One glutamate gives this site its character. It sits on an exposed strand of the target, 50S ribosomal protein L14e from Archaea, a protein of the large ribosomal subunit, with apolar side chains on either side and two more acidic residues within the binder's reach.

Target sequence: MPAIEKGRVCVKIAGRESGEKCVILDVIDESFVEVVGTTIKNRRCNINHLEPLDQTVEVSDDIEAVKKELESL
Starting binder, a nanobody: QVQLVESGGGLVQAGGSLRLSCTASGRTSSIKAVAWFRQAPGKEREFLATVLWEGGRTYYMDSVKGRFTISRDKGKNTVYLQMDSLKPEDTAVYYCTARVSSYDYKTYWGQGTQVTVSS

In silico complex, binder last:
């Protein structure tokens, strides 16, 4: 089941990057997570602006590897 | 916890329409968003559309934009997916999902409803 958690692939559903995929790097609190995507810089994102998908990726310190795995989806 | 029940699936000819319903029960005050996914045989589940519970903002994947419309009726705790201009490739089991407010953001799924589009 999709959940809001580290490694979860999401779609941005609001803002200028709507439609872009991203990966949750960290869960900050009830309202915010840290994400990164191919065009989305590593930043805090409101959970209400995300839809979690059925996919996960492995999160590591190598952010470029994370982005590459995300692009292959 | 939240229970979701989909209904409205069935057999329809290409070009036809169906309206799916997803009714929520239980602790529905905690719902933040409801989405529709589908899964065709042998394929991964595909995200289609979502609606935010507060404000009612919607989002559609390009594959269904213009053909499908998601809406919600808070008074009935029900979300709808109006599907128009159906194609054989829309044949799948359709699931609704709900995200609820919590630190771990639990996601609840319905049992699914079959939609079959014949040529």
């Amino acid at each position: 089941m999709p959940a809001i958690e580290k490694g979860r692939v999401c779609v941005k559903i609001a803002g200028r990057e709507s439609g872009e995929k991203c990966v949750i790097l960290d869960v900050i609190d009830e309202s915010f997570v840290e994400v990164v995507g191919t065009t989305i810089k590593n930043r805090r994102c409101n959970i209400n602006h995300l839809e979690p998908l059925d996919q996960t990726v492995e999160v590591s310190d190598d952010i470029e590897a994370v982005k590459k795995e995300l692009e292959s989806l | 916890q939240v229970q979701l029940v989909e209904s409205g699936g069935g057999l329809v000819q290409a070009g036809g329409s169906l309206r799916l319903s997803c009714t929520a029960s239980g602790r529905t005050s905690s719902i933040k968003a409801v989405a529709w996914f589908r899964q065709a045989p042998g394929k991964e589940r595909e995200f289609l559309a979502t609606v935010l519970w507060e404000g009612g903002r919607t989002y559609y994947m390009d594959s269904v934009k213009g053909r499908f419309t998601i809406s919600r009726d808070k008074g009935k705790n029900t979300v709808y997916l109006q599907m128009d201009s159906l194609k054989p490739e829309d044949t799948a089991v359709y699931y609704c999902t709900a995200r609820v407010s919590s630190y771990d953001y639990k996601t609840y799924w319905g049992q699914g409803t079959q939609v079959t589009v014949s040529s």

Numbers simply run along each chain as shown, not by an antibody scheme. The glutamate is target E51. In the starting model, binder R99 forms a salt bridge with it, T50 hydrogen-bonds to it, and F47 packs against it and its neighbors V11 and L53. Around this center, binder R45 pairs with target D54, E44 bonds to Q55, Y59 covers I13 and S18, Y103 and Y105 lie against E30, and T107 and W109 meet the target's first residues, M1 and P2. Structures and outcomes alike are computed, not measured, so whether any of these designs really binds is unknown.

## Step 1: L52→F/Y103→F

Binder L52, in CDR2, only grazes target N48, while Y103, in CDR3, lies flat against E30. Both become phenylalanine in this edit. Once the pair is introduced, the interaction between binder and target is predicted to weaken, and the starting design remains the best so far. Neither new ring can be placed reliably. One possible reason is polarity: phenylalanine has no hydroxyl to offer beside a charged glutamate or a polar asparagine.

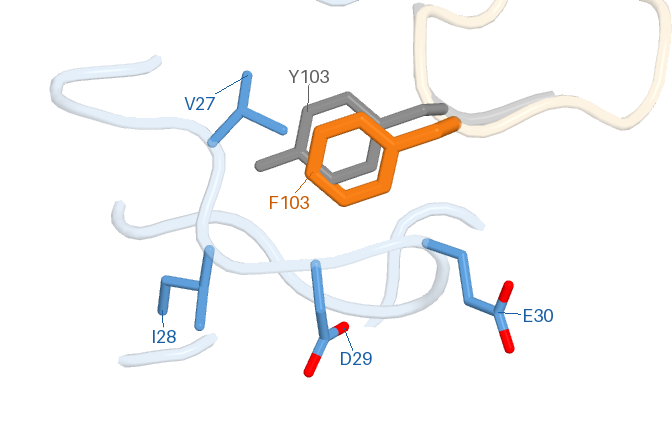
Y103→F near target V27, I28, D29 and E30, with the old side chain in gray, the new one in orange and the target's residues in blue. Only one of the repeated predictions is pictured each time, with dashes for its possible hydrogen bonds; the discussion ignores those that don't recur across predictions.

## Step 2: T97→R/R99→E

Both edits fall in CDR3. T97 makes slight contact with target E51; R99 holds E51 by a salt bridge, packs on P52 and hydrogen-bonds to the backbone of L50. When the edit is applied, contact with the target should weaken greatly, by the model's estimate, so it is not kept. The new side chains have no dependable position. Charge is the likely problem: at 99, a glutamate would face E51 with like charge, and the arginine now at 97 does not make up for it.

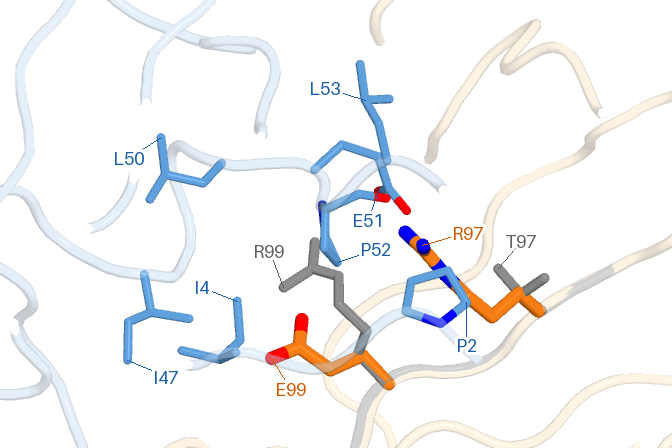
R99→E and T97→R, laid onto the earlier design's pose, near target I4, L50, E51 and P52.

## Step 3: L52→I/R99→Q

This edit returns to R99 and its salt bridge with target E51, now replacing it with glutamine, and turns L52, at the edge near N48, into isoleucine. Under it, the interface with the target is expected to become much weaker, and the best design so far is unchanged. No contact of either new residue can be trusted. Glutamine is polar but uncharged, so it cannot rebuild the salt bridge, which probably matters more than the small change of shape at 52.

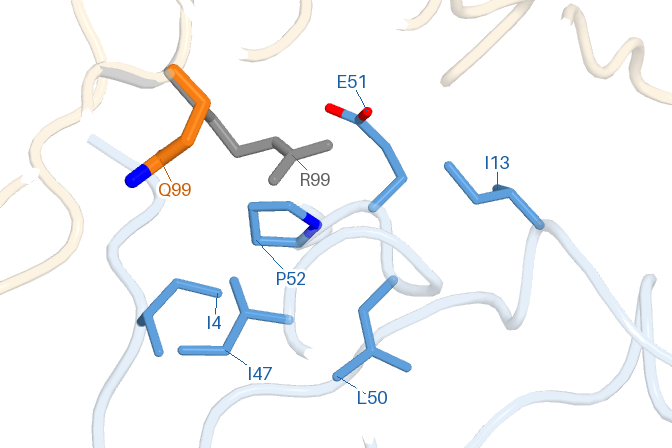
R99→Q, laid onto the earlier design's pose, near target I47, L50, E51 and P52.

## Step 4: Y59→H/T107→L

Y59, in CDR2, packs on target I13 and S18, and its side chain hydrogen-bonds to the backbone of G19. T107, in CDR3, reaches the backbone of P2 in the same way. Here they become histidine and leucine. Against the target, this variant is predicted to perform far worse than the running best, and neither edit is carried forward. Where the new side chains settle is unclear. Leucine cannot hydrogen-bond through its side chain, and histidine is a smaller ring than tyrosine, so both ends of the site may lose out.

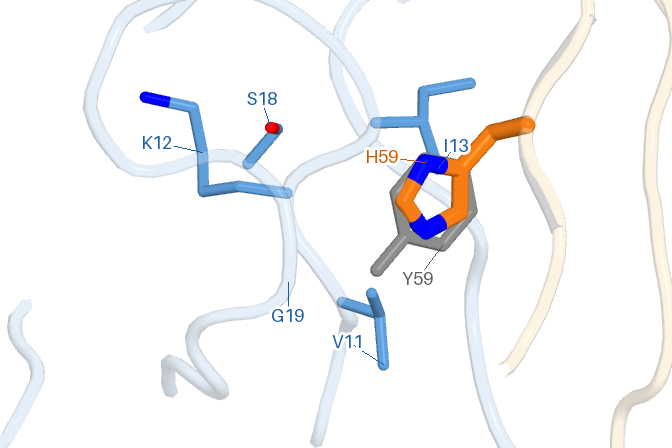
Y59→H, laid onto the earlier design's pose, near target K12, I13, S18 and G19.

## Step 5: L52→E/Y105→I

Y105 is a broad CDR3 contact: it packs on target I4, E30 and I47 and hydrogen-bonds to the backbone of E30. It becomes isoleucine, while L52, beside N48, becomes glutamate. With this double mutant, target binding is predicted to be greatly diminished, and the starting design still leads. The model gives no firm contacts for either replacement. Isoleucine keeps some apolar surface but has neither the reach nor the polar group of tyrosine, a plausible part of the loss.

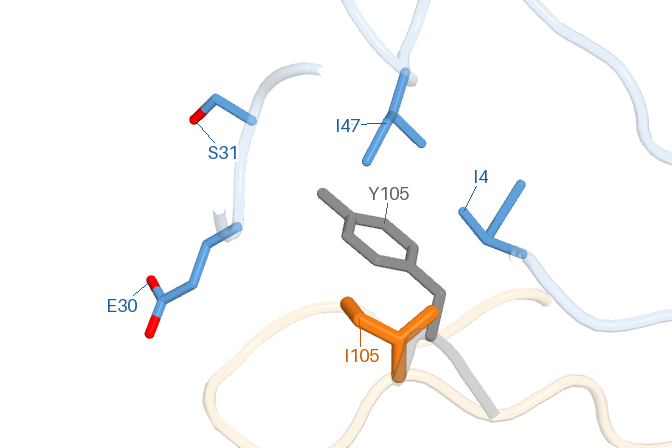
Y105→I, laid onto the earlier design's pose, near target I4, E30, S31 and I47.

## Step 6: L52→Q/R57→D

Both residues sit in CDR2, at the rim. L52 lightly touches target N48, and R57 skims I13, A14 and H49. They change to glutamine and aspartate. Once they do, the predicted interaction persists essentially unaltered, and with no gain to keep, the best design stays as it was. Q52 now hydrogen-bonds to the backbone of N48, D57 has no lasting contact, and T50 loses its bond to E51. One bond gained for one lost may explain the balance.

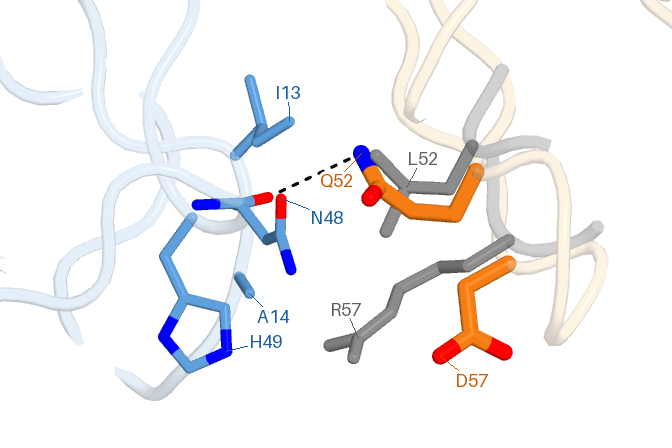
L52→Q and R57→D near target I13, A14, N48 and H49.

## Step 7: L52→F/Y59→E

Phenylalanine is placed at 52 again, this time with glutamate at 59, where tyrosine packs on target I13 and S18 and bonds to the backbone of G19. When this edit is applied, contact with the target should weaken greatly, according to the prediction, and it is set aside. Neither new side chain has a settled place. A charged glutamate is a poor cover for the apolar I13, and it gives up the aromatic ring that did that job.

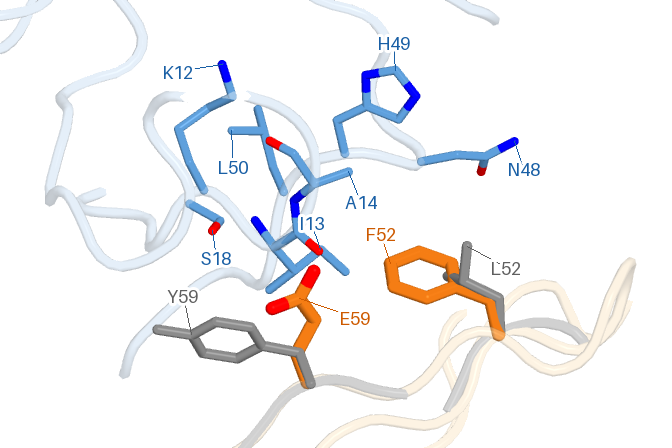
Y59→E and L52→F, laid onto the earlier design's pose, near target I13, S18, N48 and H49.

## Step 8: Y105→R/T107→A

Two CDR3 positions change again. Y105, which packs on target I4, E30 and I47, becomes arginine; T107, bonded to the backbone of P2, becomes alanine. Under this edit, the interface with the target is predicted to become stronger, and both changes are carried forward as the new best design so far. R105 now packs on V27, and A107 just brushes M1. Elsewhere, A35 gains packing on M1 and F37 on P2, and T97 bonds to the backbone of M1, while Y59 loses S18 and R99 loses the backbone of L50. The smaller residue at 107 may let the target's first residues sit closer, though the two edits cannot be separated.

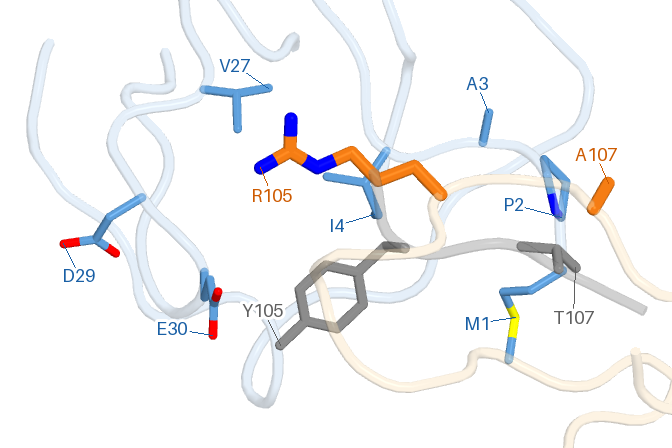
Y105→R and T107→A near target M1, P2, V27 and E30.

## Step 9: G55→S/R105→I

The new R105, packed on target V27, becomes isoleucine, and G55, a CDR2 residue with no lasting target contact, becomes serine. Against the target, this variant is predicted to perform far worse than the running best, so R105 and G55 both stay. The positions of the new side chains are uncertain. As with tyrosine earlier, isoleucine takes away length and polarity at 105, which may be the cause, although G55→S could contribute.

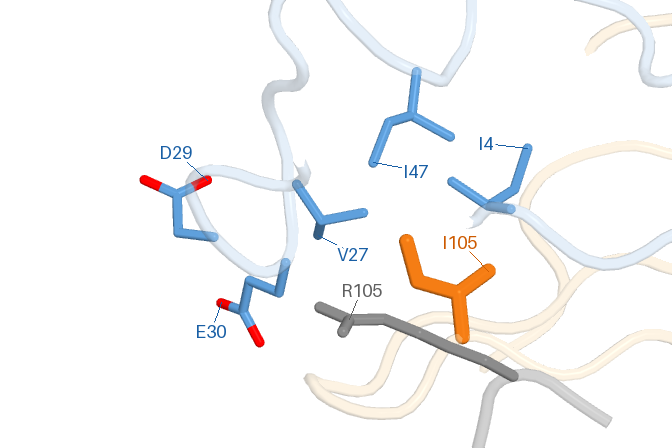
R105→I near target I4, V27, E30 and I47.

## Step 10: K106→F/A107→G

These CDR3 neighbors both lie lightly against target M1. Lysine becomes phenylalanine and alanine becomes glycine. With both mutations in place, target binding is predicted to be greatly diminished, and the best design so far keeps K106 and A107. The model commits to no contacts for the new pair. Such slight contacts do not explain so large a drop; a bulky ring beside a more flexible glycine may disturb the loop itself.

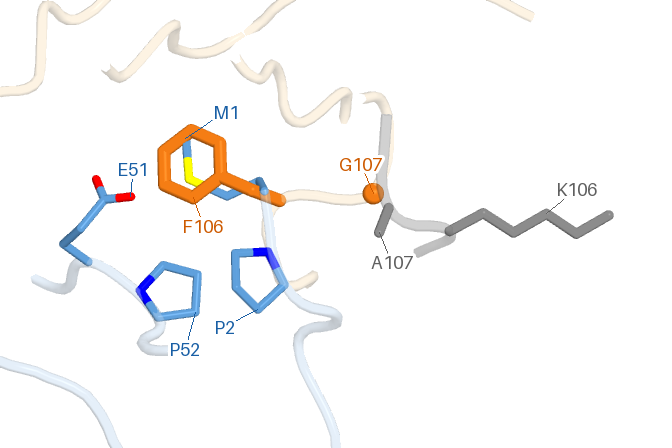
K106→F and A107→G, laid onto the earlier design's pose, near target M1, P2, E51 and P52.

## Step 11: A33→G/S102→N

S102, in CDR3, packs on target E30 and hydrogen-bonds to its backbone; A33, in CDR1, lies at the fringe of M1. They become asparagine and glycine. Once these are introduced, the interaction is predicted to weaken greatly, and neither is kept. No reliable contact replaces the old ones. Asparagine can still hydrogen-bond but is larger than serine, so size may be what disturbs the fit against E30.

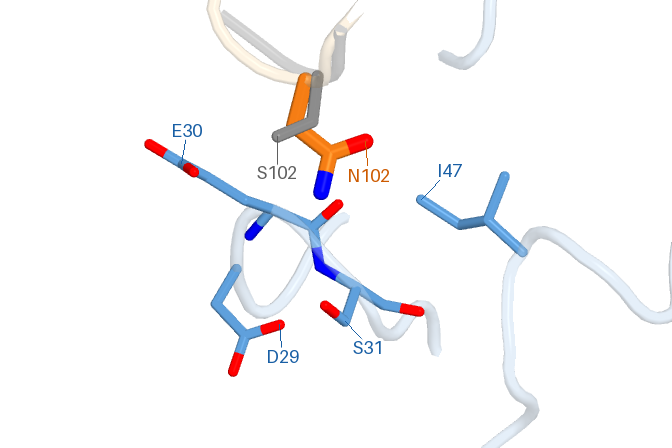
S102→N, laid onto the earlier design's pose, near target D29, E30, S31 and I47.

## Step 12: T97→W/R99→T

In the best design so far, T97 packs on target M1 and bonds to its backbone, while R99 packs on M1 and I47 and hydrogen-bonds to N48. They change to tryptophan and threonine. When this edit is applied, contact with the target should weaken greatly, as computed, and the best design is left alone. Neither replacement finds a definite place. Threonine is too short to do the work of arginine, and tryptophan is far larger than the threonine it replaces.

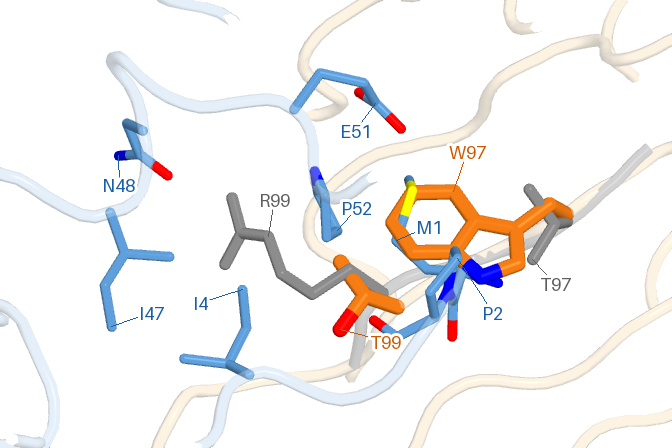
R99→T and T97→W, laid onto the earlier design's pose, near target M1, I47, N48 and E51.

## Step 13: A107→S/Y108→M

A107 makes marginal contact with target M1, and Y108 meets M1 through a hydrogen bond between the two backbones. The edit puts serine and methionine there. Under it, the interface is expected to become much weaker, and it goes no further. The new side chains are left without a clear position. Because Y108 bonds through its backbone, its lost side chain does not explain the result directly; a shift in the loop is possible.

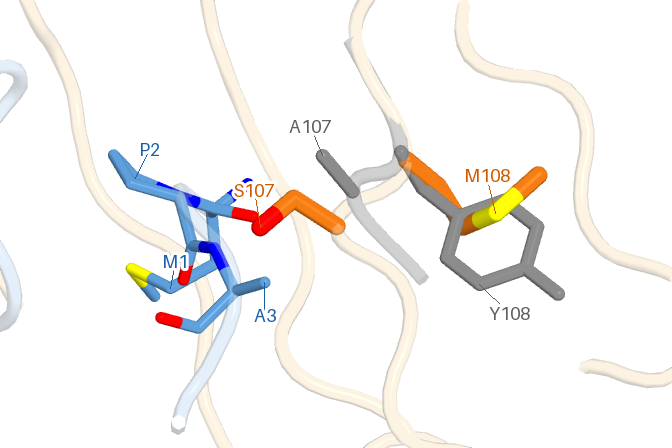
A107→S and Y108→M, laid onto the earlier design's pose, near target M1, P2 and A3.

## Step 14: R57→L/Y108→D

R57 now hydrogen-bonds to the backbones of target I13 and N48, and Y108 still shares its backbone bond with M1. They become leucine and aspartate. Against the target, this variant is predicted to perform better than the running best, and both edits are carried forward. L57 and D108 themselves make only faint contact, with I13 and M1. F37 gains packing on L53 and W109 on D54, while A35, T97 and A98 each lose a contact with M1. The added packing by the two aromatic residues may outweigh the lost bonds, but the contacts do not show which edit matters.

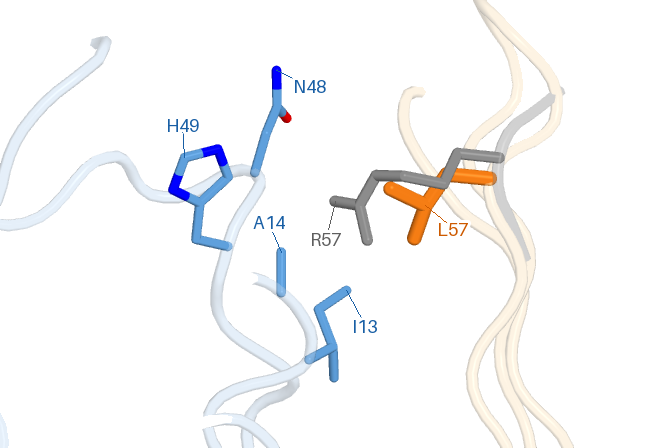
R57→L near target I13, A14, N48 and H49.

## Step 15: T97→W/D108→W

T97 packs on target M1, and D108 lies loosely beside the same residue. Both become tryptophan. With this double mutant, target binding is predicted to be greatly diminished, and T97 and D108 are retained. Neither large ring can be located with confidence. Two bulky side chains near M1 probably crowd a place that small or polar ones fit.

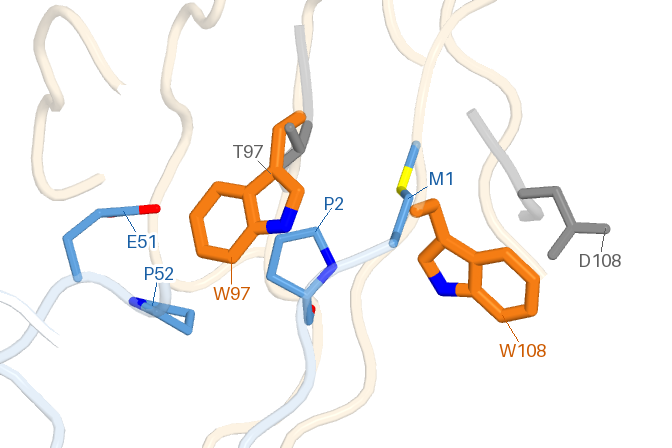
T97→W and D108→W, laid onto the earlier design's pose, near target M1, P2, E51 and P52.

## Step 16: L57→K/D108→Y

L57 lightly meets target I13, and D108 lightly meets M1. The edit puts lysine at 57 and restores the original tyrosine at 108. Once it is introduced, the interaction is predicted to weaken greatly, and the best design so far does not change. The new contacts cannot be read with any certainty. Lysine brings a charge to an apolar neighbor, which may count against it, but such weak contacts do not account for the size of the loss.

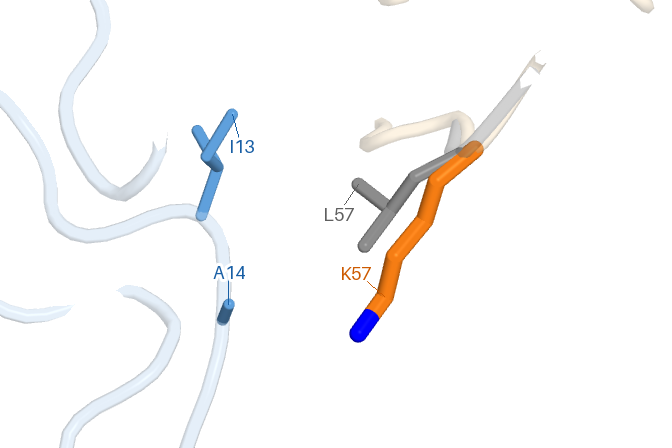
L57→K, laid onto the earlier design's pose, near target I13 and A14.

## Step 17: R99→H/K106→Y

R99 packs on target I4 and I47 and hydrogen-bonds to N48, and the side chain of K106 now bonds to the backbone of P2. They become histidine and tyrosine. When the edit is applied, contact with the target should weaken greatly, again as a prediction, and neither is kept. Both new rings lack a trustworthy position. Histidine is shorter than arginine and may not span the same contacts.

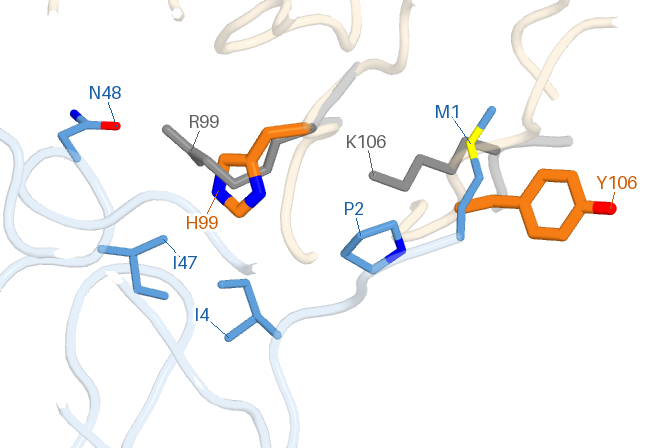
R99→H and K106→Y, laid onto the earlier design's pose, near target M1, P2, I47 and N48.

## The design that stands

The overall best is the design from step 14, which carries R57→L, Y105→R, T107→A and Y108→D. It is predicted to be far better than the start, with moderate confidence in its modelled interface.

Final binder sequence: QVQLVESGGGLVQAGGSLRLSCTASGRTSSIKAVAWFRQAPGKEREFLATVLWEGGLTYYMDSVKGRFTISRDKGKNTVYLQMDSLKPEDTAVYYCTARVSSYDRKADWGQGTQVTVSS

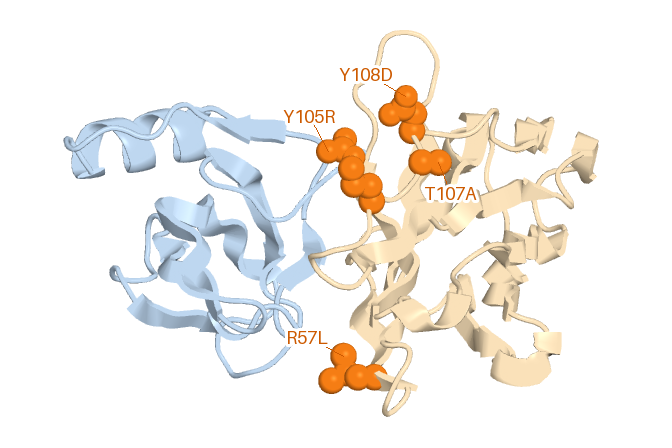
The whole final complex, with the target in pale blue, the binder in pale orange and the side chains that differ from the start as orange spheres.

## What this target wants from a binder

The predictions favor arginine at 99 above all. Glutamate, glutamine, threonine and histidine each come with a large predicted loss, always beside a second edit. Its partners shift from E51 to N48, I4 and I47, so what seems to matter is a long, positively charged side chain that can serve several neighbors.

At 59, a tyrosine over target I13 is favored; histidine and glutamate both fare badly in company. Position 97 seems to want a small polar residue against M1, since arginine and tryptophan both accompany large losses. At 105, arginine or tyrosine looks workable and isoleucine does not, in two separate pairings. Alanine at 107 belongs to an improved pair, whereas leucine, glycine and serine appear only in poor ones. Lysine at 106 is better left alone than made aromatic.

The rim of CDR2 is more forgiving. Glutamine at 52 and aspartate at 57 together cost nothing, and leucine at 57 is part of a gain, so a charge there seems unnecessary. Aspartate at 108 shares that gain, and its separate effect is unknown.

The framework contacts, F47 on V11, E51 and L53, R45 with D54, E44 with Q55 and W109 on M1 and P2, persist in the final model, as does T50's bond to E51. None of these residues was varied, so the case for keeping them rests on contacts alone. What the predictions advise against is removing the charge at 99, placing an acid at 59, or crowding M1 with large rings at 97.